Designing a nanobody against a Streptomyces 4'-phosphopantetheinyl transferase

The target is a 4'-phosphopantetheinyl transferase from Streptomyces, possibly a single domain of it. Its site is largely helical, with contributions from strands and loops.

Target sequence: MFAPGRAASISHSAGIAVAVARGADGELPLGCDLELRPLPRAAALLVLRADEEPLLAVWSVTALFSAKESAWKALAVTDGGLRDLRASSCGDELRVGLRVDPARAVGVRVVHVGAAGVFSYVTGRDTVPG

Starting nanobody: QVQLQESGGGLVQAGGSLRLSCAASGRTFGIDFMAWFRQTPGKEREFVAAIEWSDGDTLYADSVKGRLTISRGNAKNTVSLQMNVLKPDDTAVYYCAANLRRSHRRTFYWGQGTQVTVSS

Predicted complex (target, then binder):
């Protein structure tokens, strides 16, 4: 936590740090991720399962990795890996949720940074279940 | 500083075997997975095999199933690739890769690579 009454998420890549923050009275979970060094497409099998393969027509492996990292932070996942999350397109954003509890999901926006990097962050309110 | 160090590459005749090893050194909060990729000149790196650290589940490229076996090594933070019945098409630089936790994020790391050459 940054200061009393605030919630925040931090990420850094290649010597650059970023953070997102909001007032603590909000219930939207926070997560962000900065990836300045792209992953090769061959790494897709380590991030995605077969049901997510169509996403590669629209989203880079780097974007999907970053979105899952942001969601992992926001969903407060303590065990497992990125393949235990499921991503799907939702307009110009991604929806990322737990495979074992699909109602626990967040929206994630991905923006391009520089030539090949991405920054992602959790958006909106809440598909996070009780 | 985290580094991945491969070993075990070399020259082998077709039908032979090699065992590659990779160790992650430096401070980590845990391993998500470790994996092997390979690359021939002029081509993109291709996935070979991976092992998920939490449950030991393995993934293999179709081209290597039944011949190559990934497992955790004897030393901490080590992965091995047992390569059997090697073919000339297996000739490549083999790269270790890992997704490692550092504080509250995962970082994807590559090793320097080790050459495997399979002669006919």
């Amino acid at each position: 936590m940054f200061a009393p009454g605030r919630a925040a998420s931090i990420s850094h890549s290649a010597g650059i740090a970023v953070a997102v923050a909001r007032g603590a009275d909000g219930e939207l979970p926070l997560g962000c991720d900065l990836e300045l060094r792209p992953l090769p497409r061959a790494a897709a099998l380590l991030v995605l399962r077969a049901d997510e393969e169509p996403l590669l027509a629209v989203w880079s492996v780097t974007a999907l990795f970053s979105a899952k990292e942001s969601a992992w932070k926001a969903l407060a996942v303590t065990d497992g890996g990125l393949r235990d999350l499921r991503a799907s397109s939702c307009g110009d954003e991604l929806r990322v949720g737990l495979r074992v509890d699909p109602a626990r999901a967040v929206g994630v926006r991905v923006v391009h940074v520089g030539a090949a990097g991405v920054f992602s962050y959790v958006t909106g309110r809440d598909t996070v279940p009780g | 500083q985290v580094q991945l160090q491969e070993s075990g590459g070399g020259l082998v005749q077709a039908g032979g075997s090699l065992r590659l090893s990779c160790a992650a050194s430096g401070r980590t909060f845990g391993i998500d997975f470790m994996a092997w990729f390979r690359q021939t000149p002029g081509k993109e790196r291709e996935f070979v095999a991976a092992i998920e650290w939490s449950d030991g589940d393995t993934l293999y490229a179709d081209s290597v199933k039944g011949r190559l076996t990934i497992s955790r090594g004897n030393a901490k933070n080590t992965v091995s690739l047992q390569m059997n019945v090697l073919k000339p098409d297996d000739t490549a630089v083999y790269y270790c890769a890992a997704n490692l936790r550092r504080s509250h994020r995962r970082t994807f790391y590559w090793g320097q690579g080790t050459q495997v050459t399979v002669s006919s």

Residues are numbered sequentially along each chain, without an antibody numbering scheme. Every structure and binding effect here is computed rather than measured.

The site offers a hydrophobic patch around target Leu46. At the start, binder Phe33 in CDR1, framework Phe37 and Phe47, and Phe108 in CDR3 gather around that leucine. Salt bridges join binder Glu52 to target Arg83 and binder Arg106 to target Glu69.

Mutant 1. Is there any binding benefit from Ala50 to Trp with Asn99 to Ile? Prediction: No benefit, no harm. In CDR2, Trp50 rests against target Leu46, which alanine only grazes, while CDR3 position 99 trades target Phe65 for that same leucine. Binder Phe37 and Phe47 lose their hold on Leu46, so the new packing may merely replace the old. The starting design remains the running best.

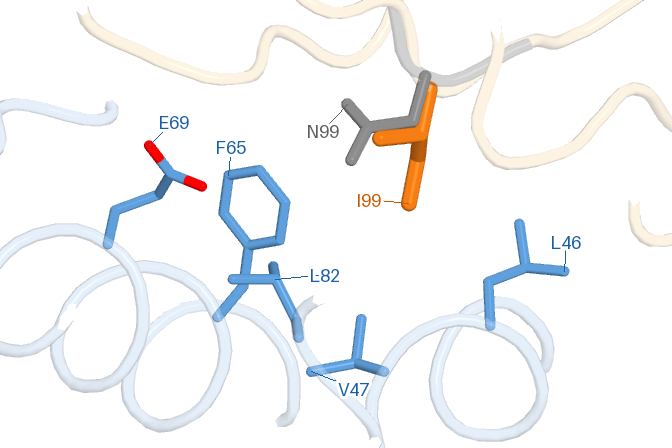
Asn99 to Ile is shown with the old side chain gray, the new one orange, and target residues, including Leu46 and Phe65, blue. Throughout, dashed lines are the polar contacts of just the one model drawn; a bond that most other predictions lack is treated as absent in the text.

Mutant 2. In what direction, if any, would Asp32 to Thr with Arg106 to Lys move binding? Prediction: It stays about where it is. CDR1 position 32 is marginal to the interface either way. In CDR3, Lys106 gives up arginine's contacts with target Glu69, Trp72 and Gly80. The pose shifts and binder Thr107 meets Glu69, perhaps compensating. Neither substitution is kept.

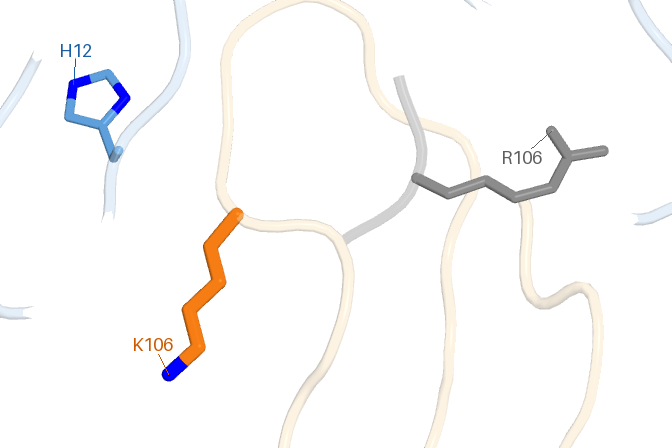
Arg106 to Lys appears beside target His12, with the old binder laid onto the new pose.

Mutant 3. Does Glu52 to Arg with Leu59 to Asp make the nanobody bind better? Prediction: No, it binds far worse. Both original CDR2 residues touch target Arg83, glutamate through charge and leucine through packing. The mutant cannot be placed reliably on the target, and neither substitution can be blamed alone. Both are dropped.

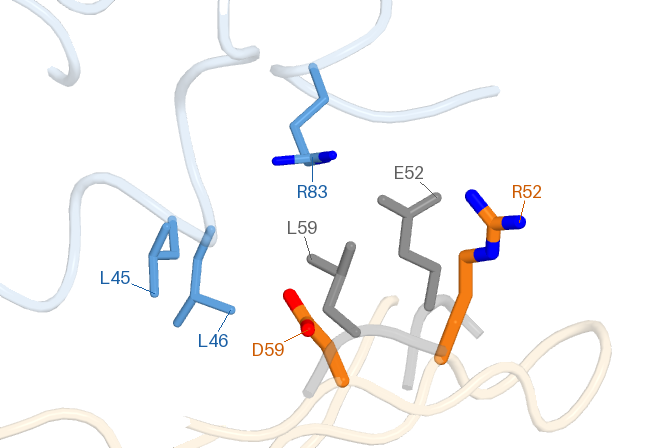
Leu59 to Asp and Glu52 to Arg are shown with target Leu45, Leu46 and Arg83.

Mutant 4. Is Leu59 to Tyr beneficial, detrimental or neutral? Prediction: Neutral. The larger ring keeps target Arg83 and reaches Leu45, but binder Arg106 loses target Glu69 and Trp72. The gains and losses may cancel, and Leu59 stays.

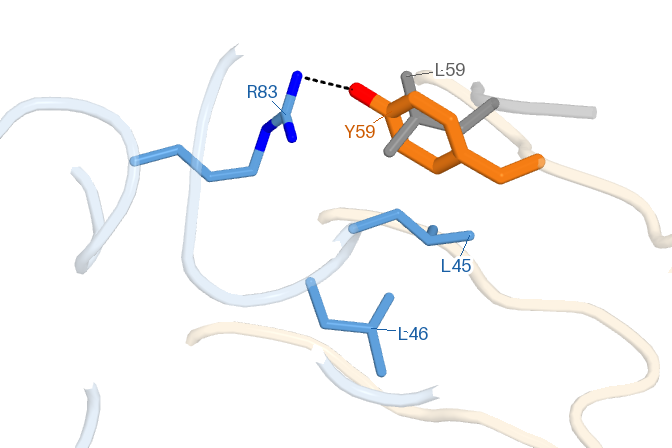
Leu59 to Tyr is shown with target Leu45, Leu46 and Arg83.

Mutant 5. With Phe33 to Met and His104 to Tyr, does the nanobody bind more tightly than the running best? Prediction: No, binding is essentially unchanged. Flexible Met33 keeps target Leu46 and adds Arg83. In CDR3, where histidine only brushes target Lys73, Tyr104 lies against target Ile10 and hydrogen-bonds to His12. Binder Phe37, Phe47 and Leu59 lose contacts, possibly offsetting this. Neither substitution is kept.

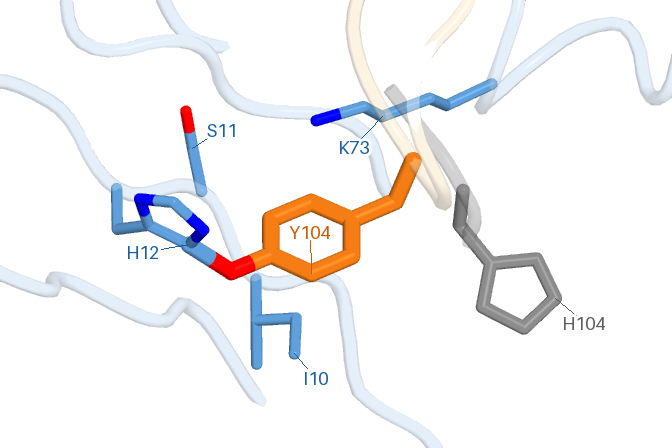
His104 to Tyr is shown with target Ile10, Ser11, His12 and Lys73.

Mutant 6. Does binding gain anything from Asp32 to Ser with Arg106 to Tyr? Prediction: Nothing; the pair is a liability. Tyrosine cannot reproduce arginine's salt bridge to target Glu69, but with no trustworthy pose, the cause remains open. The running best stands.

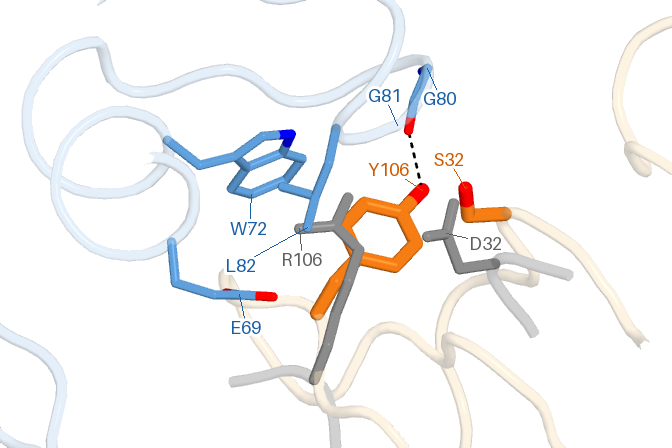
Arg106 to Tyr and Asp32 to Ser are shown with target Glu69, Trp72 and Gly80.

Mutant 7. Which way, if any, would Ala50 to Leu with Phe108 to Leu move binding? Prediction: Sharply downward. The original Phe108 ring lies against target Leu39 and Leu46, and a smaller leucine may fill that space poorly. However, position 50 changes too and no dependable pose emerges, so this is only an inference. Both are discarded.

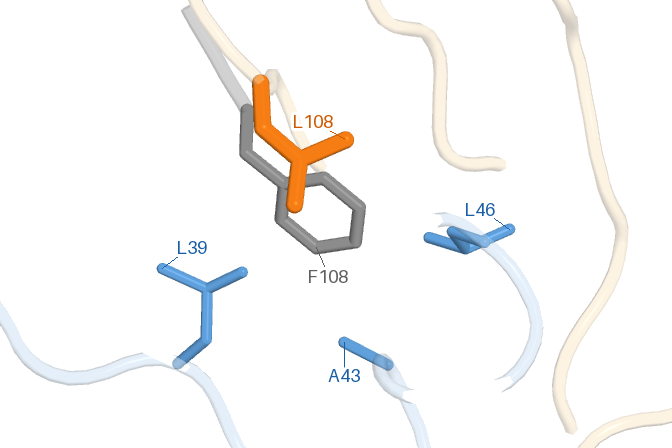
Phe108 to Leu is shown with target Leu39, Ala43 and Leu46.

Mutant 8. Which label fits Arg101 to Phe with Arg106 to His: beneficial, detrimental or neutral? Prediction: Beneficial. CDR3 position 101 exchanges a hydrogen bond to the target Gly80 backbone for packing against Trp72. His106 replaces the salt bridge to target Glu69 with hydrogen bonds, one involving backbone, keeps Trp72 and adds Leu82. A compact polar ring plausibly suits this partly charged, partly hydrophobic spot, though the credit cannot be divided. Both substitutions enter the running best.

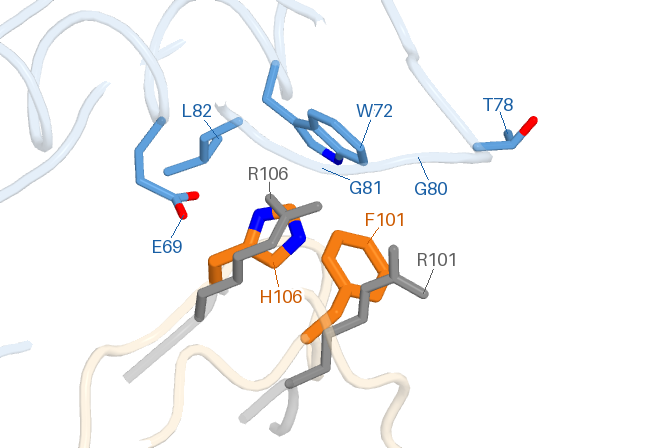
Arg106 to His and Arg101 to Phe are shown with target Glu69, Trp72, Gly80 and Leu82.

Mutant 9. Does Phe101 to Gln make the nanobody bind better? Prediction: Yes, binding goes up. Phenylalanine's contact with target Trp72 disappears, and glutamine finds no lasting partner, so the contacts do not explain the gain. A polar side chain may simply be easier to accommodate here. Gln101 is carried forward.

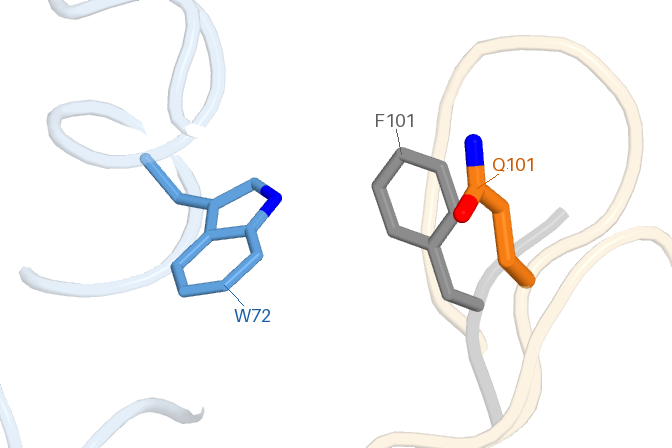
Phe101 to Gln is shown with target Trp72.

Mutant 10. Does Leu59 to Tyr give tighter binding than this new running best? Prediction: No; binding is far weaker. Tyrosine retains leucine's contact with target Leu45 and adds a hydrogen bond to Arg83, which leaves the loss unexplained. The same substitution is neutral in mutant 4, so its effect appears to depend on the rest of the binder. Leu59 stays.

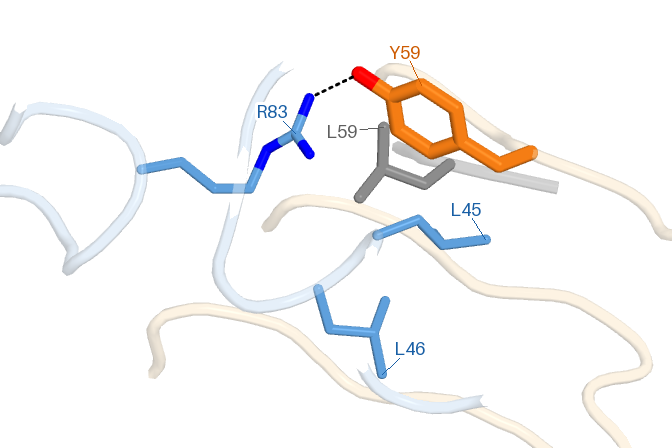
Leu59 to Tyr appears alongside target Leu45, Leu46 and Arg83.

Mutant 11. Is there any binding benefit from Glu52 to Arg with Asn99 to Leu? Prediction: Yes, a benefit. Locally this is surprising: Arg52 turns a salt bridge with target Arg83 into a meeting of like charges, and Leu99 gives up target Phe65 and Glu69 while only skimming Leu46. Elsewhere, binder Phe33, Gln101 and His106 gain packing on target Arg83, Trp72 and Leu82, respectively, which may outweigh the costs. Both substitutions are carried forward.

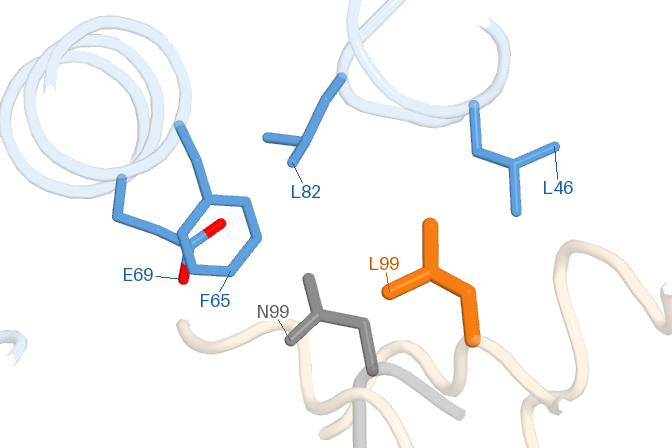
Asn99 to Leu is shown with target Leu46, Phe65, Glu69 and Leu82.

Mutant 12. In what direction, if any, would Phe33 to Thr with Gln101 to Met move binding? Prediction: Steeply downward. Met101 touches target Trp72 just as glutamine does, whereas small, polar Thr33 loses nearly all of phenylalanine's packing against target Leu46 and Arg83. That loss is a plausible cause, though this pair alone cannot establish it. Neither is kept.

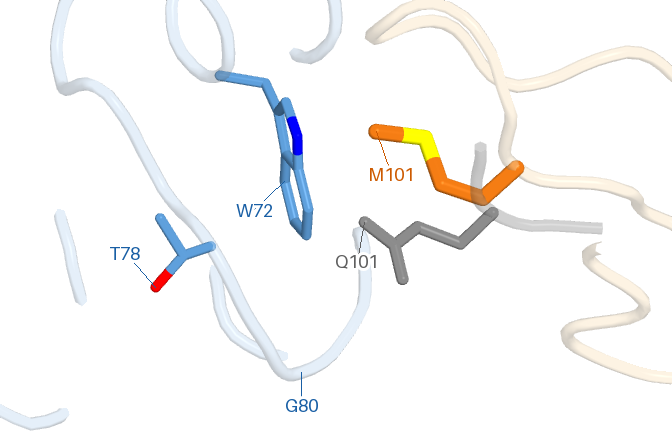
Gln101 to Met is shown with target Trp72, Thr78 and Gly80.

Mutant 13. Does Phe33 to Thr with His106 to Arg improve binding? Prediction: No, it binds worse. Thr33 again scarcely reaches target Leu46. Arg106 forms a salt bridge with target Glu69 and adds Phe65, but binder Gln101 loses target Trp72. The added contacts apparently fail to cover the losses, and the running best stands.

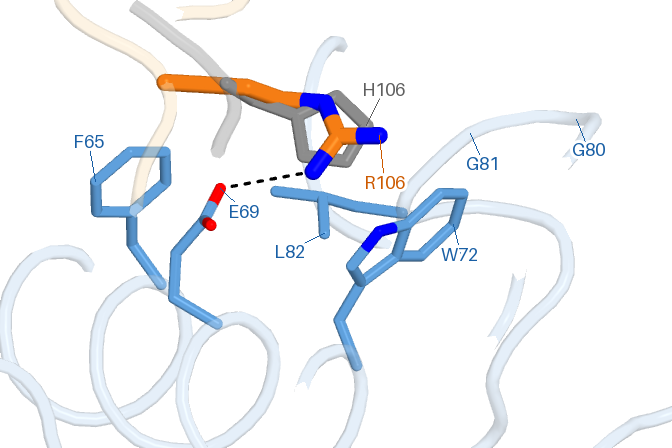
His106 to Arg is shown with target Phe65, Glu69, Trp72 and Leu82.

Mutant 14. Is Arg52 to Lys with Gln101 to Met beneficial, detrimental or neutral? Prediction: Neutral. Lys52 avoids the close approach to target Arg83 without finding another partner, and Met101 preserves the contact with target Trp72. Methionine's apparent harmlessness here points toward Thr33 as the trouble in mutant 12. Neither substitution is adopted.

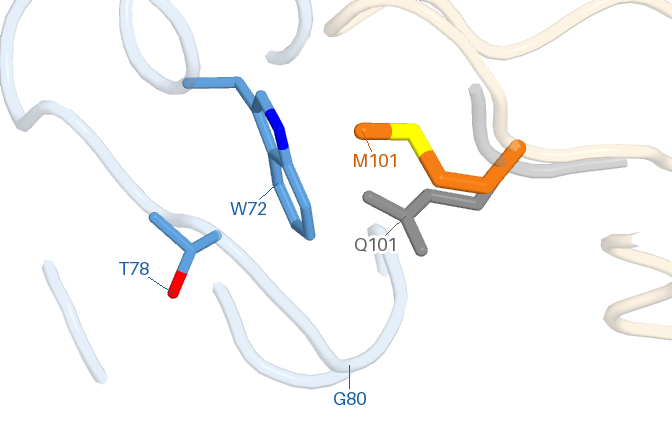
Gln101 to Met appears alongside target Trp72, Thr78 and Gly80.

Mutant 15. With Leu59 to Tyr and His106 to Arg, does the nanobody bind more tightly than the running best? Prediction: No; binding is weaker. Tyr59 firms up a glancing contact with target Leu45, and Arg106 pairs with target Glu69. However, binder Phe37 loses target Leu46, binder Gln101 loses target Trp72, and binder Arg105 loses its salt bridge to target Asp33. Either substitution could be responsible, and both are dropped.

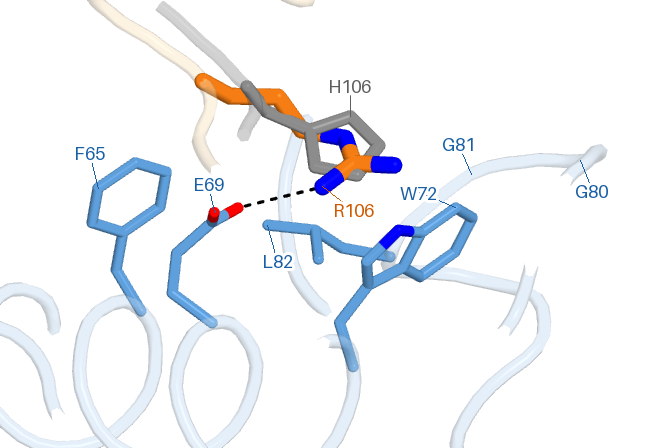
His106 to Arg appears alongside target Phe65, Glu69, Trp72 and Leu82.

The overall best is mutant 11, which differs from the start by Glu52 to Arg, Asn99 to Leu, Arg101 to Gln and Arg106 to His. It is predicted to bind far better than the starting design, with moderate confidence in the modelled interface.

Final nanobody: QVQLQESGGGLVQAGGSLRLSCAASGRTFGIDFMAWFRQTPGKEREFVAAIRWSDGDTLYADSVKGRLTISRGNAKNTVSLQMNVLKPDDTAVYYCAALLQRSHRHTFYWGQGTQVTVSS

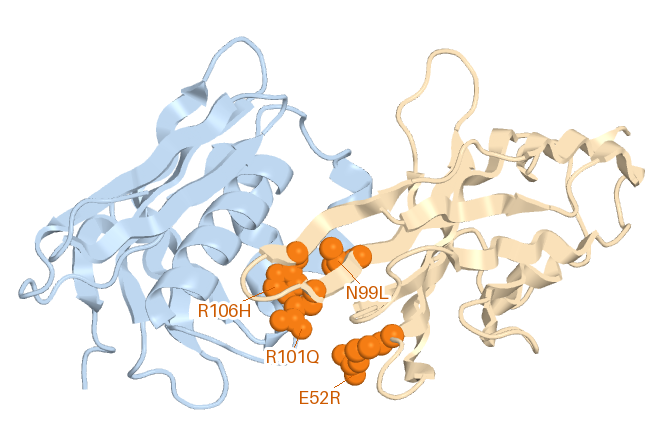
The final complex shows the target in pale blue and the binder in pale orange, with side chains that differ from the start as orange spheres.

What does this target want from a binder? The predictions favor aromatic cover for its hydrophobic stretch from Leu39 to Val47, supplied by binder Phe33, Phe37, Phe47, Phe108 and Trp110. Position 33 seems to need hydrophobic bulk, with methionine tolerated in one pairing. In CDR3, the favored design places a compact, hydrogen-bonding His106 against target Glu69, Trp72 and Leu82, and a positive Arg105 against target Asp33 and Glu35. At binder position 101, glutamine is preferred to phenylalanine, while Arg52 and Leu99 are supported only as a pair.

The predictions argue against tyrosine at binder position 59 once CDR3 has changed. They also disfavor the combinations that shrink Phe33 to threonine, shrink Phe108 to leucine or return His106 to arginine. An added salt bridge or hydrogen bond is no guarantee of better predicted binding here, so each substitution is best judged by what happens across the whole interface.